The target is a bacterial PadR-type transcription regulator (N-terminal domain-containing protein), with this sequence: MIKTNLSYYENWIVQARKGLLELMILNRLNKKGECYGYELVKELIAIPGSGLSEGTVYPLLSRLRVQGLVKTSLKESDEGPARKYYSLTGSGEETLNLMNEYWKTLISAE

The starting antibody Fv, numbered sequentially along each chain, is: VH: EVQLVESGGGLVQPGGSLRLSCAASGFTFSSYQMHWVRQAPGKGLEWVAGINLKSGYAYYADSVKGRFTISADTSKNTAYLQMNSLRAEDTAVYYCARLSKRSLTSFDYWGQGTLVTVSS VL: DIQMTQSPSSLSASVGDRVTITCRASQDTDYYAAWYQQKPGKAPKLLISWNDKLESGVPSRFSGSGSGTDFTLTISSLQPEDFATYYCQQLFGDTFTFGQGTKVEIK

This is the structural model for those sequences.
């Protein structure tokens, strides 16, 4: 039976998601610049097969902010209430570059 | 000095309508968002609706969407809540509140409230 | 949608006591909490915004803390005028959500 292998995979994916999703979030912010957090989270949880939820993604954003890799600003909206935007800090850009170089190293070692 | 004064509350039968008013003074009304927050007797606070006075955009809690309409007349510094198809569960004190421009997330000034009772 | 759950629902305390009220969001939204005081027959009064920023004119015995899902209002030395009901509140998306309230009564 494959139940034991599935249990190991489930534990592994929990650990891997924290790093991989943080890298994905940082890259998306790097490409888009400032993002409205509500929409960013919706886009991430809509990724097919991801298994992500608001309960998974928001703690990652919070951790990135507490560590100084992203910053937030509240901006008035012409529509509803104020919107919370996320963007990279200078430290976040530098850290992302290191992460991407490490990732390239890992995948090129095939 | 910021003041908000609600009026228009009263007793109404289920299915009836009422219009609440919130007269504002002491600030640049048209640059804020104005909101209605209600409190059923002996219960907690429930946000109802808000309007961005600069843009005119209105938004609503799901519990009142389609039945209530928030609006404003900036020439009179007055916000309104038109309540239609009233139900017993709409019975509450209705507060007018101003969204803080300092915090952008909380209500820094409130009126004293006006009571709406929906009962046969 | 976010639900805000306060604990305790009520408490009895004496003048001079340190009082702690907690508020838990049903999920981490990475958003701020606000705290309000309401006395019987009166409108709520904003005490704290952005988790821990004291509003102008609010006594320094009030303080806020917390992040993620857990937020706390503390009254370091309860005064007679502090007997009231306290509400937490959060904005998430385009919805404002209040906790159910915590009543602080005189012992």
């Amino acid at each position: 039976m494959i139940k034991t292998n599935l249990s190991y995979y489930e534990n592994w994916i929990v650990q891997a998601r924290k790093g991989l999703l943080e890298l994905m979030i940082l890259n998306r912010l790097n490409k888009k610049g400032e993002c409205y957090g509500y929409e960013l989270v919706k886009e991430l949880i809509a990724i097919p097969g991801s298994g992500l939820s608001e309960g998974t993604v928001y703690p990652l954003l919070s951790r990135l902010r507490v560590q100084g890799l992203v910053k937030t600003s509240l901006k008035e909206s012409d529509e509803g209430p104020a919107r919370k935007y996320y963007s990279l800090t200078g430290s976040g850009e530098e850290t992302l570059n290191l992460m991407n170089e490490y990732w390239k190293t890992l995948i090129s070692a095939e | 000095e910021v003041q908000l004064v609600e009026s228009g509350g009263g007793l109404v039968q289920p299915g009836g309508s009422l219009r609440l008013s919130c007269a504002a003074s002491g600030f640049t009304f048209s640059s804020y968002q104005m909101h209605w927050v209600r409190q059923a007797p002996g219960k907690g606070l429930e946000w109802v609706a808000g309007i961005n006075l600069k843009s005119g955009y209105a938004y609503y809690a799901d519990s009142v969407k389609g039945r209530f309409t928030i609006s404003a007349d900036t020439s009179k510094n007055t916000a309104y809540l038109q309540m239609n198809s009233l139900r017993a569960e709409d019975t509450a004190v209705y507060y007018c509140a101003r969204l803080s421009k300092r915090s952008l997330t909380s209500f820094d000034y409130w009126g004293q409230g006006t009571l709406v009772t929906v009962s046969s | 949608d976010i639900q805000m759950t306060q604990s305790p629902s009520s408490l009895s305390a004496s003048v001079g006591d340190r009082v702690t009220i907690t508020c838990r969001a049903s999920q981490d939204t990475d958003y701020y909490a606000a705290w309000y005081q309401q006395k019987p027959g009166k409108a709520p009064k904003l005490l704290i915004s952005w988790n821990d920023k004291l509003e102008s004119g609010v006594p320094s015995r009030f303080s806020g803390s917390g992040s993620g899902t857990d937020f706390t209002l503390t009254i370091s030395s309860l005064q007679p005028e502090d007997f009231a009901t306290y509400y937490c509140q959060q904005l998430f998306g385009d919805t404002f959500t209040f906790g159910q309230g915590t009543k602080v009564e005189i012992k």

All structures and binding outcomes here are computed estimates, and none has been measured.

## Heavy Tyr57Asn

Heavy Tyr57, in CDR-H2, lies against Glu79 and Gly80 of a target loop. Under Tyr57Asn, predicted affinity moves downward, so the starting design remains the current lead.

The asparagine shifts to target Asp78 and hydrogen-bonds to its backbone, but leaves Glu79 and Gly80. A small amide probably cannot replace a flat ring over glycine, whose lack of a side chain lets a ring come close.

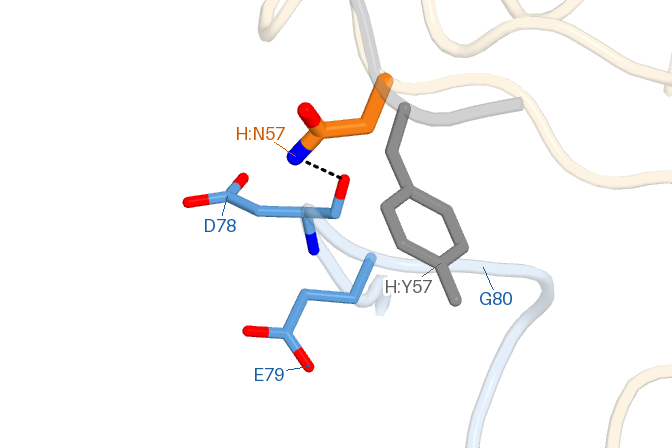
Heavy Tyr57Asn near target Asp78, Glu79 and Gly80, with the old side chain gray, the new one orange and target residues blue. Only one of the repeated predictions is pictured each time, with dashes for its possible hydrogen bonds; a bond that most other predictions lack is treated as absent in the text.

## Light Gly93Val

Light Gly93, in CDR-L3, only grazes target Tyr38 and Pro81. In a word, the prediction for Gly93Val is better, and this mutant becomes the current lead.

The valine rests against target Tyr38. Giving that aromatic ring a nonpolar partner likely outweighs the hydrogen bond lost between light Gln27 and target Glu54.

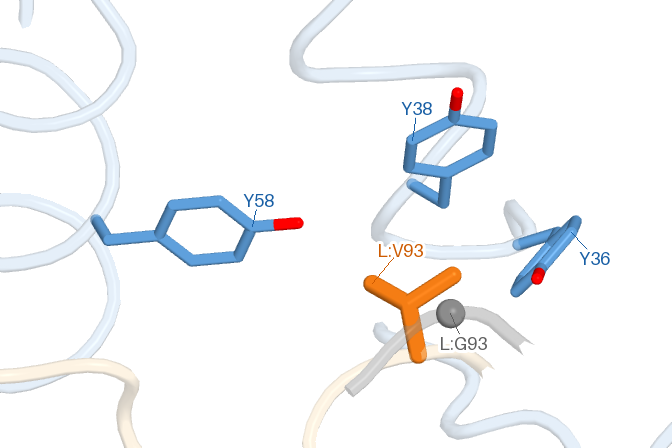
Light Gly93Val with target Tyr36, Tyr38 and Tyr58.

## Heavy Ser55Thr

Heavy Ser55, in CDR-H2, touches target Asp78 and hydrogen-bonds to its backbone. With Ser55Thr, predicted binding is essentially unaffected, and the substitution is not kept.

Threonine retains the hydroxyl and the same interactions, so its extra methyl seems merely tolerated. A new hydrogen bond from heavy Asn52 to the backbone of target Glu79 brings no evident benefit.

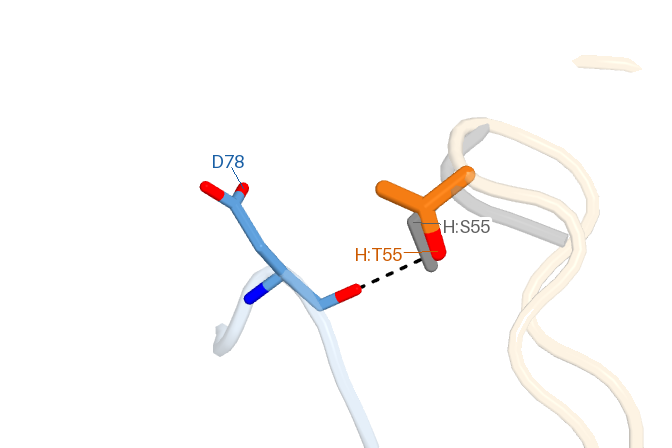
Heavy Ser55Thr beside target Asp78.

## Light Asp94Asn

Light Asp94, in CDR-L3, sits against target Pro81. Set against the current lead, the Asp94Asn mutant is expected to bind about the same, and it is left aside.

Asparagine makes the same contact. Proline offers a nonpolar ring and no charge, which may explain why trading an acid for a similarly sized amide matters little.

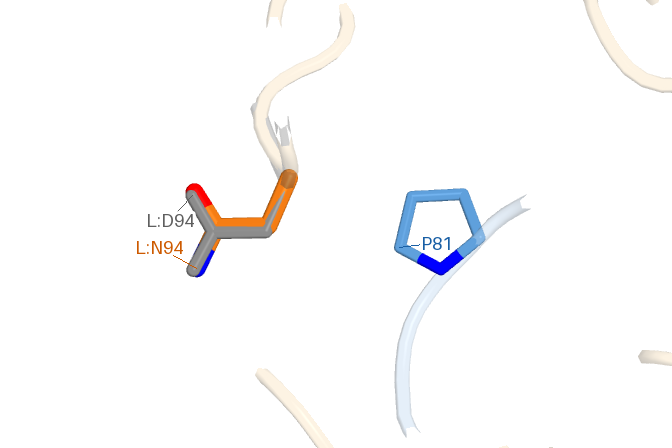
Light Asp94Asn beside target Pro81.

## Heavy Leu104Gly and light Asp30Tyr/Tyr32Thr

Heavy Leu104, in CDR-H3, touches target Leu74, Glu76 and Ala82. In CDR-L1, light Tyr32 also meets Leu74, while light Asp30 forms salt bridges with target Arg65 and Lys84 and a hydrogen bond to Tyr86. These substitutions severely compromise predicted affinity and are discarded.

The mutant cannot be placed reliably on the target, so its contacts are unknown. Stripping nonpolar surface and a charged anchor together is a plausible cause, though their shares cannot be separated.

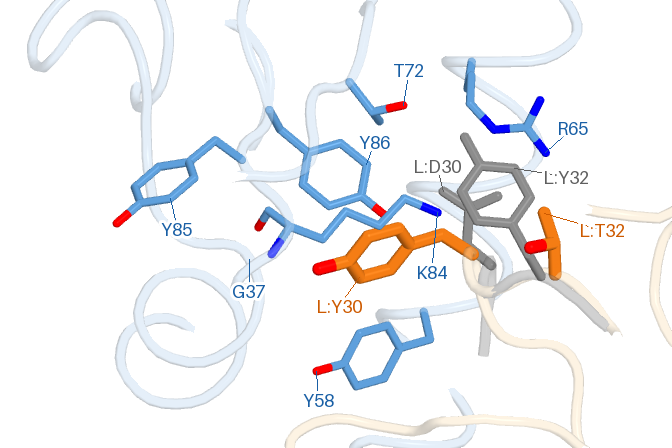
Light Asp30Tyr/Tyr32Thr laid onto the earlier design's pose, near target Tyr58, Arg65, Lys84 and Tyr86.

## Heavy Ser55Asp/Tyr57Trp and light Tyr32Phe

Heavy Ser55 bonds to the backbone of target Asp78, heavy Tyr57 covers target Glu79 and Gly80, and light Tyr32 touches target Leu74. In this mutant, the modelled interaction is greatly weakened, and the current lead stands.

Heavy Asp55 loses the hydrogen bond and puts a negative charge near target Asp78, where repulsion is likely. Heavy Trp57 bonds to the backbone of target Glu79 but leaves Gly80, and light Phe32 has no lasting contact. Any of these may contribute.

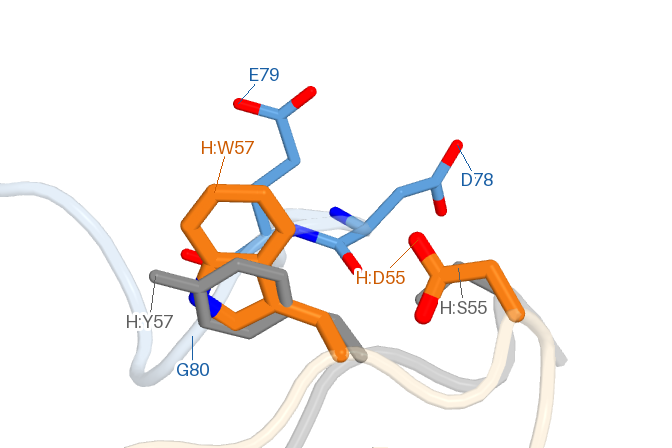
Heavy Ser55Asp/Tyr57Trp with target Asp78, Glu79 and Gly80.

## Heavy Tyr59Ser and light Asp28Tyr/Asp94Val

Heavy Tyr59, in CDR-H2, lies over target Gly80 and Pro81. Light Asp28, in CDR-L1, touches target Pro59 and hydrogen-bonds to Ser62, and light Asp94 meets target Pro81. Under these substitutions, predicted affinity falls steeply, and none is kept.

Light Tyr28 and Val94 preserve their predecessors' contacts, whereas heavy Ser59 no longer holds the target. The missing ring is the likeliest cause, although it is not tested alone.

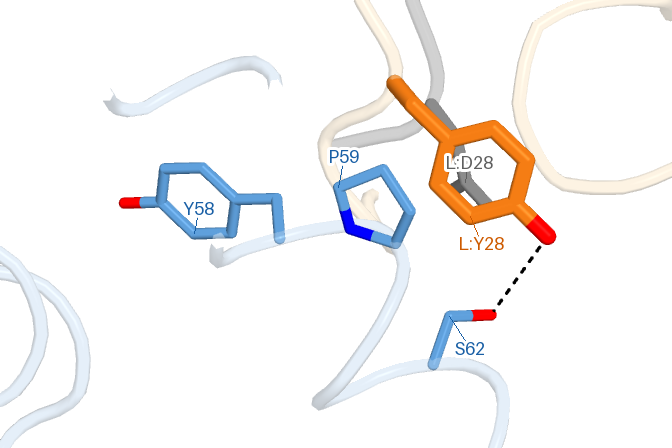
Light Asp28Tyr with target Tyr58, Pro59 and Ser62.

## Heavy Tyr59Trp and light Asp30Tyr

Heavy Tyr59 covers target Gly80 and Pro81, while light Asp30 pairs with target Arg65 and Lys84 and bonds to Tyr86. The prediction for this pair is much worse, so the current lead stays.

Heavy Trp59 keeps its partners. Light Tyr30 hydrogen-bonds to target Arg65 but gives up the salt bridges and the Tyr86 bond, and light Asp28 and Tyr32 lose their hold on target Pro59 and Leu74, respectively. A bulky neutral ring probably suits this basic patch poorly.

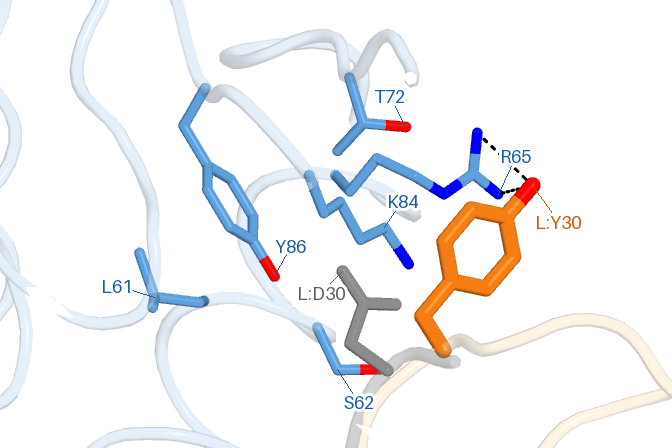
Light Asp30Tyr with target Ser62, Arg65, Lys84 and Tyr86.

## Light Asp28Met/Asp30His

Light Asp28 contacts target Pro59 and Ser62, and light Asp30 holds target Arg65, Lys84 and Tyr86. With Asp28Met/Asp30His, computed binding suffers badly, and the mutant is dropped.

No dependable binding arrangement emerges. Neither methionine nor histidine supplies a negative charge, so the loop presumably loses its attraction to the target's basic side chains.

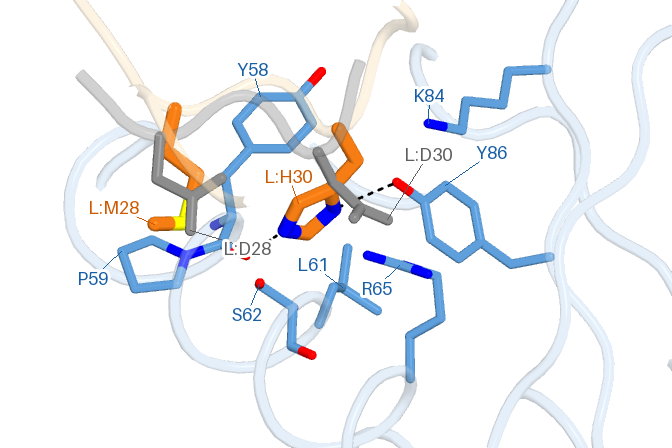
Light Asp28Met/Asp30His with target Pro59, Ser62, Arg65, Lys84 and Tyr86.

## Heavy Tyr57Lys and light Tyr31Gly

Heavy Tyr57 spans target Glu79 and Gly80, and light Tyr31, in CDR-L1, leans on target Lys84. Compared with the current lead, this mutant is predicted to bind far more weakly, and it goes no further.

Heavy Lys57 touches target Glu79 without forming a salt bridge and leaves Gly80, while light Gly31 hardly reaches target Lys84. Small gains elsewhere, including a hydrogen bond from light Tyr32 to target Thr72, apparently cannot make up for the lost rings.

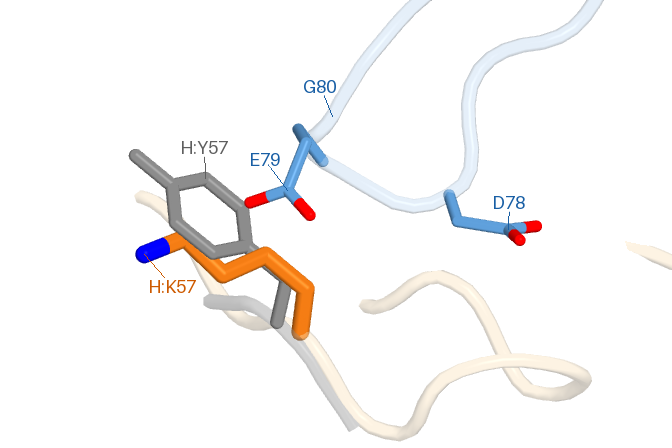
Heavy Tyr57Lys with target Asp78, Glu79 and Gly80.

## Light Asp30Val/Phe96Tyr

Light Asp30 engages target Ser62, Arg65, Lys84 and Tyr86, while light Phe96, in CDR-L3, only skims target Pro81. Asp30Val/Phe96Tyr sharply reduces predicted affinity and is not adopted.

Light Tyr96 sits more firmly on target Pro81. Light Val30 keeps the backbone hydrogen bond to target Lys84, which needs no particular side chain, but loses the salt bridges and the Tyr86 bond. This again suggests that the carboxylate is what matters.

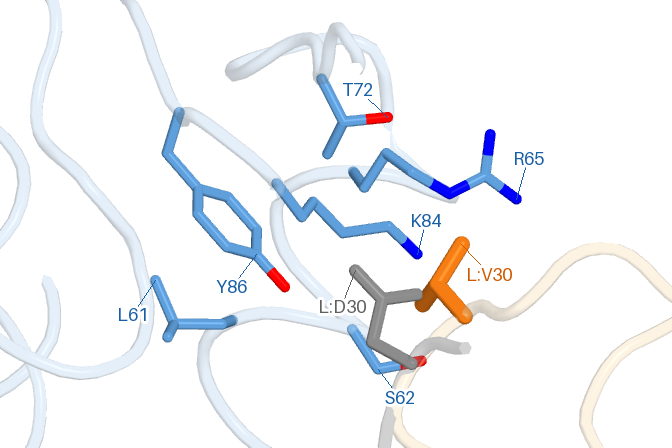
Light Asp30Val with target Ser62, Arg65, Lys84 and Tyr86.

## Heavy Tyr57Arg/Tyr59Asn

Together, heavy Tyr57 and Tyr59 cover the target loop from Glu79 to Pro81. In the Tyr57Arg/Tyr59Asn mutant, the predicted interaction is much weaker, leaving the current lead in place.

Heavy Arg57 forms a salt bridge with target Glu79, but heavy Asn59 scarcely meets target Pro81, and neither covers Gly80. A charge pair that competes with water probably cannot repay the loss of close aromatic contact.

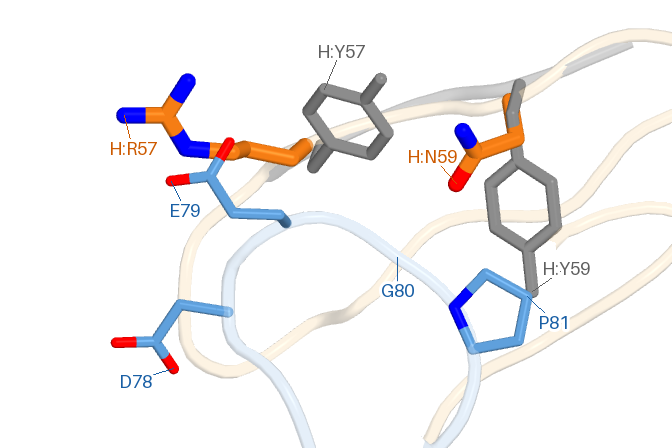
Heavy Tyr57Arg/Tyr59Asn with target Asp78, Glu79, Gly80 and Pro81.

## Heavy Asn52Leu/Tyr59Ser

Heavy Asn52, in CDR-H2, hydrogen-bonds to the backbone of target Ser77, and heavy Tyr59 rests on target Gly80 and Pro81. Under Asn52Leu/Tyr59Ser, expected affinity moves far downward, and the pair is rejected.

Heavy Leu52 touches target Asp78 and Gly80, but its side chain cannot hydrogen-bond. Heavy Ser59 again loses contact, and heavy Gln33 releases the backbone of target Gly80. The loop likely needs both polar partners and aromatic cover.

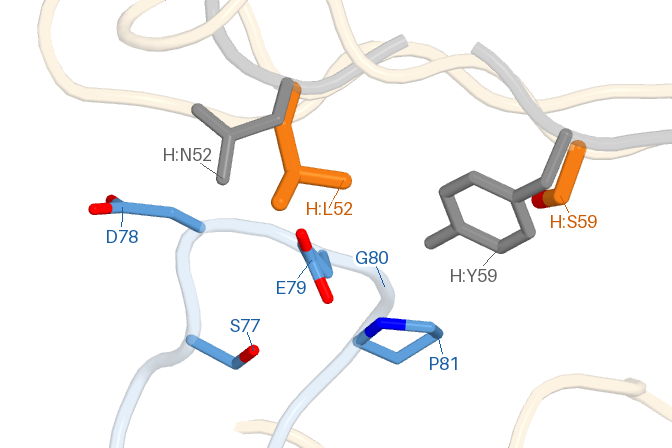
Heavy Asn52Leu/Tyr59Ser with target Ser77, Asp78, Gly80 and Pro81.

## Light Gln27Tyr/Asp94Leu

Light Gln27, in CDR-L1, now only brushes target Glu54 and Gly55, and light Asp94 touches target Pro81. Summed up in a word, the prediction for Gln27Tyr/Asp94Leu is better, and it becomes the current lead.

Light Tyr27 lies along target Glu54, Gly55 and Tyr58 and hydrogen-bonds to Glu54. Light Leu94 offers target Pro81 a nonpolar partner, though light Tyr32 slips off target Leu74. The broader contact with the helix is a plausible source of the gain, but either substitution could contribute.

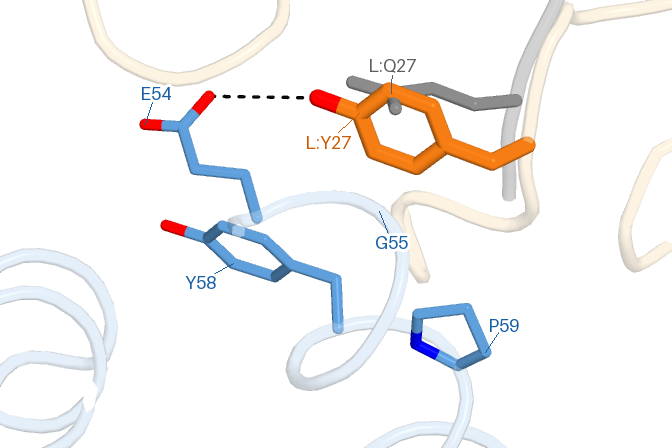
Light Gln27Tyr with target Glu54, Gly55, Tyr58 and Pro59.

## Light Tyr31Glu

Light Tyr31 lies against target Lys84. With Tyr31Glu, modelled binding is about unchanged, and the current lead keeps its tyrosine.

The glutamate forms a salt bridge with target Lys84, while light Asp30 loses its own bridge to that lysine. The charge pair appears to be handed over, with no net gain.

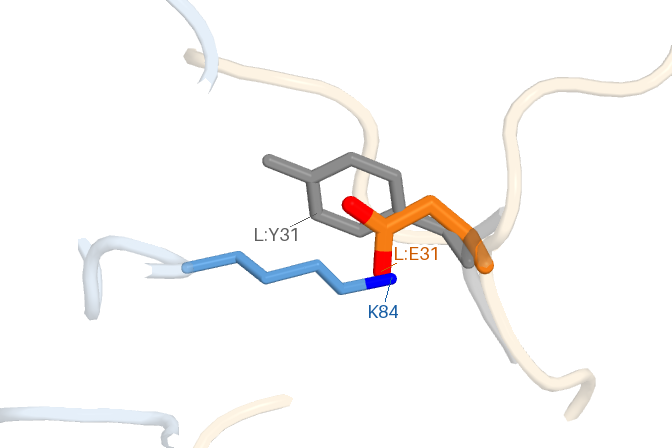
Light Tyr31Glu beside target Lys84.

## Light Tyr27Ile/Leu94Met/Phe96Ser

Light Tyr27 contacts target Glu54, Gly55 and Tyr58, while light Leu94 and Phe96 meet target Pro81. Against the current lead, this mutant is expected to bind much more weakly, and it is discarded.

Light Ile27 and Met94 keep only glancing contacts, and light Ser96 has none that lasts. Heavy Lys54 and Lys101 gain salt bridges to target Glu76, but these seemingly cannot offset the looser fit of the light chain.

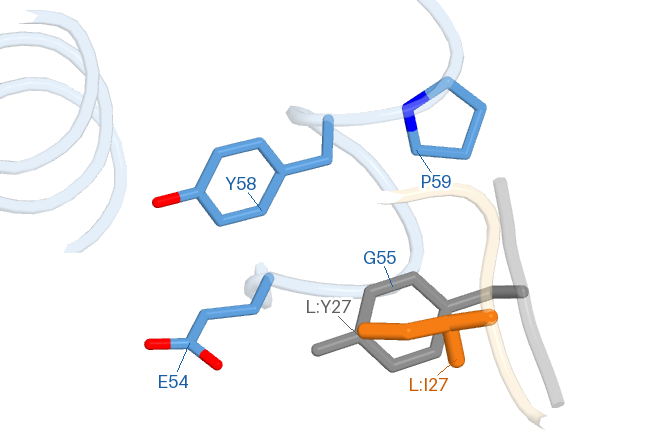
Light Tyr27Ile with target Glu54, Gly55, Tyr58 and Pro59.

## Heavy Lys54Gly and light Tyr31Glu/Val93Leu

Heavy Lys54, in CDR-H2, has no stable contact with the target. Light Tyr31 touches target Lys84, and light Val93 touches target Tyr38. These substitutions boost predicted affinity, and all are carried forward.

Light Leu93 extends from target Tyr38 to Glu54 and Tyr58, though light Tyr27 loses its Glu54 hydrogen bond and Tyr58 contact. Heavy Gly54 stays clear of the target, but nearby heavy Asn52 gains contact with target Asp78 and a bond to the Gly80 backbone. Heavy Lys101 pairs with target Glu76.

Light Glu31 hardly touches target Lys84 and was neutral alone. The longer leucine or a resettled CDR-H2 is therefore the likelier explanation, though neither is isolated.

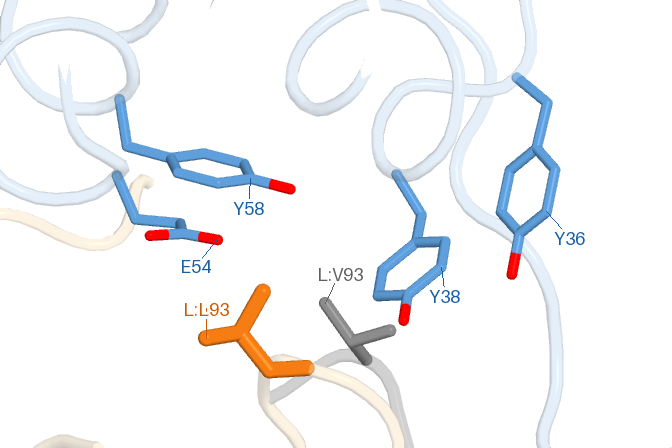
Light Val93Leu with target Tyr36, Tyr38, Glu54 and Tyr58.

## What the target wants

The best design overall carries heavy Lys54Gly and light Gln27Tyr/Tyr31Glu/Gly93Leu/Asp94Leu. It has a confidently modelled interface and is predicted to bind far better than the starting design.

Its sequence is: VH: EVQLVESGGGLVQPGGSLRLSCAASGFTFSSYQMHWVRQAPGKGLEWVAGINLGSGYAYYADSVKGRFTISADTSKNTAYLQMNSLRAEDTAVYYCARLSKRSLTSFDYWGQGTLVTVSS VL: DIQMTQSPSSLSASVGDRVTITCRASYDTDEYAAWYQQKPGKAPKLLISWNDKLESGVPSRFSGSGSGTDFTLTISSLQPEDFATYYCQQLFLLTFTFGQGTKVEIK

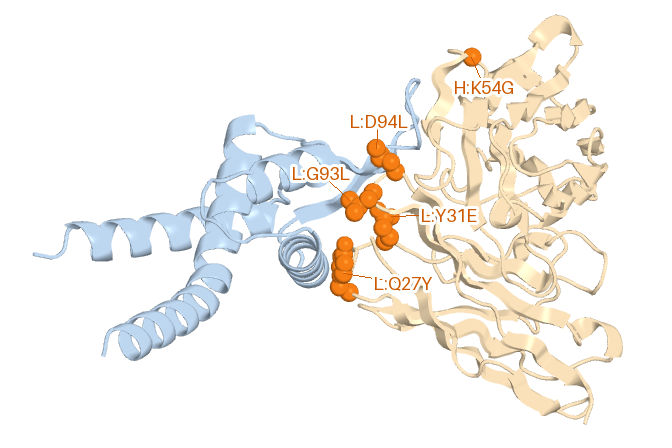
The whole final complex, with the target pale blue, the binder pale orange and side chains that differ from the start as orange spheres.

Along the target loop from Ser77 to Pro81, the predictions favor tyrosines at heavy 57 and 59, with polar side chains at heavy 33, 52 and 55 to bond to the backbone. Serine or threonine serves at heavy 55. Heavy Leu104 covers target Leu74 and Ala82 next door.

At target Arg65, Lys84 and Tyr86, they favor aspartate at light 30. Every mutant replacing it or heavy Tyr59 is predicted to be far weaker, although each also carries other substitutions.

The room for improvement appears to lie around target Tyr38, Glu54, Gly55, Tyr58 and Pro81. Here the predictions favor an aliphatic side chain at light 93 and, on evidence from combined substitutions, tyrosine at light 27 and leucine at light 94.

They argue against placing an acid beside target Asp78, trading close-fitting rings for small or charged side chains on the heavy chain, and counting on an extra salt bridge to pay for lost surface contact.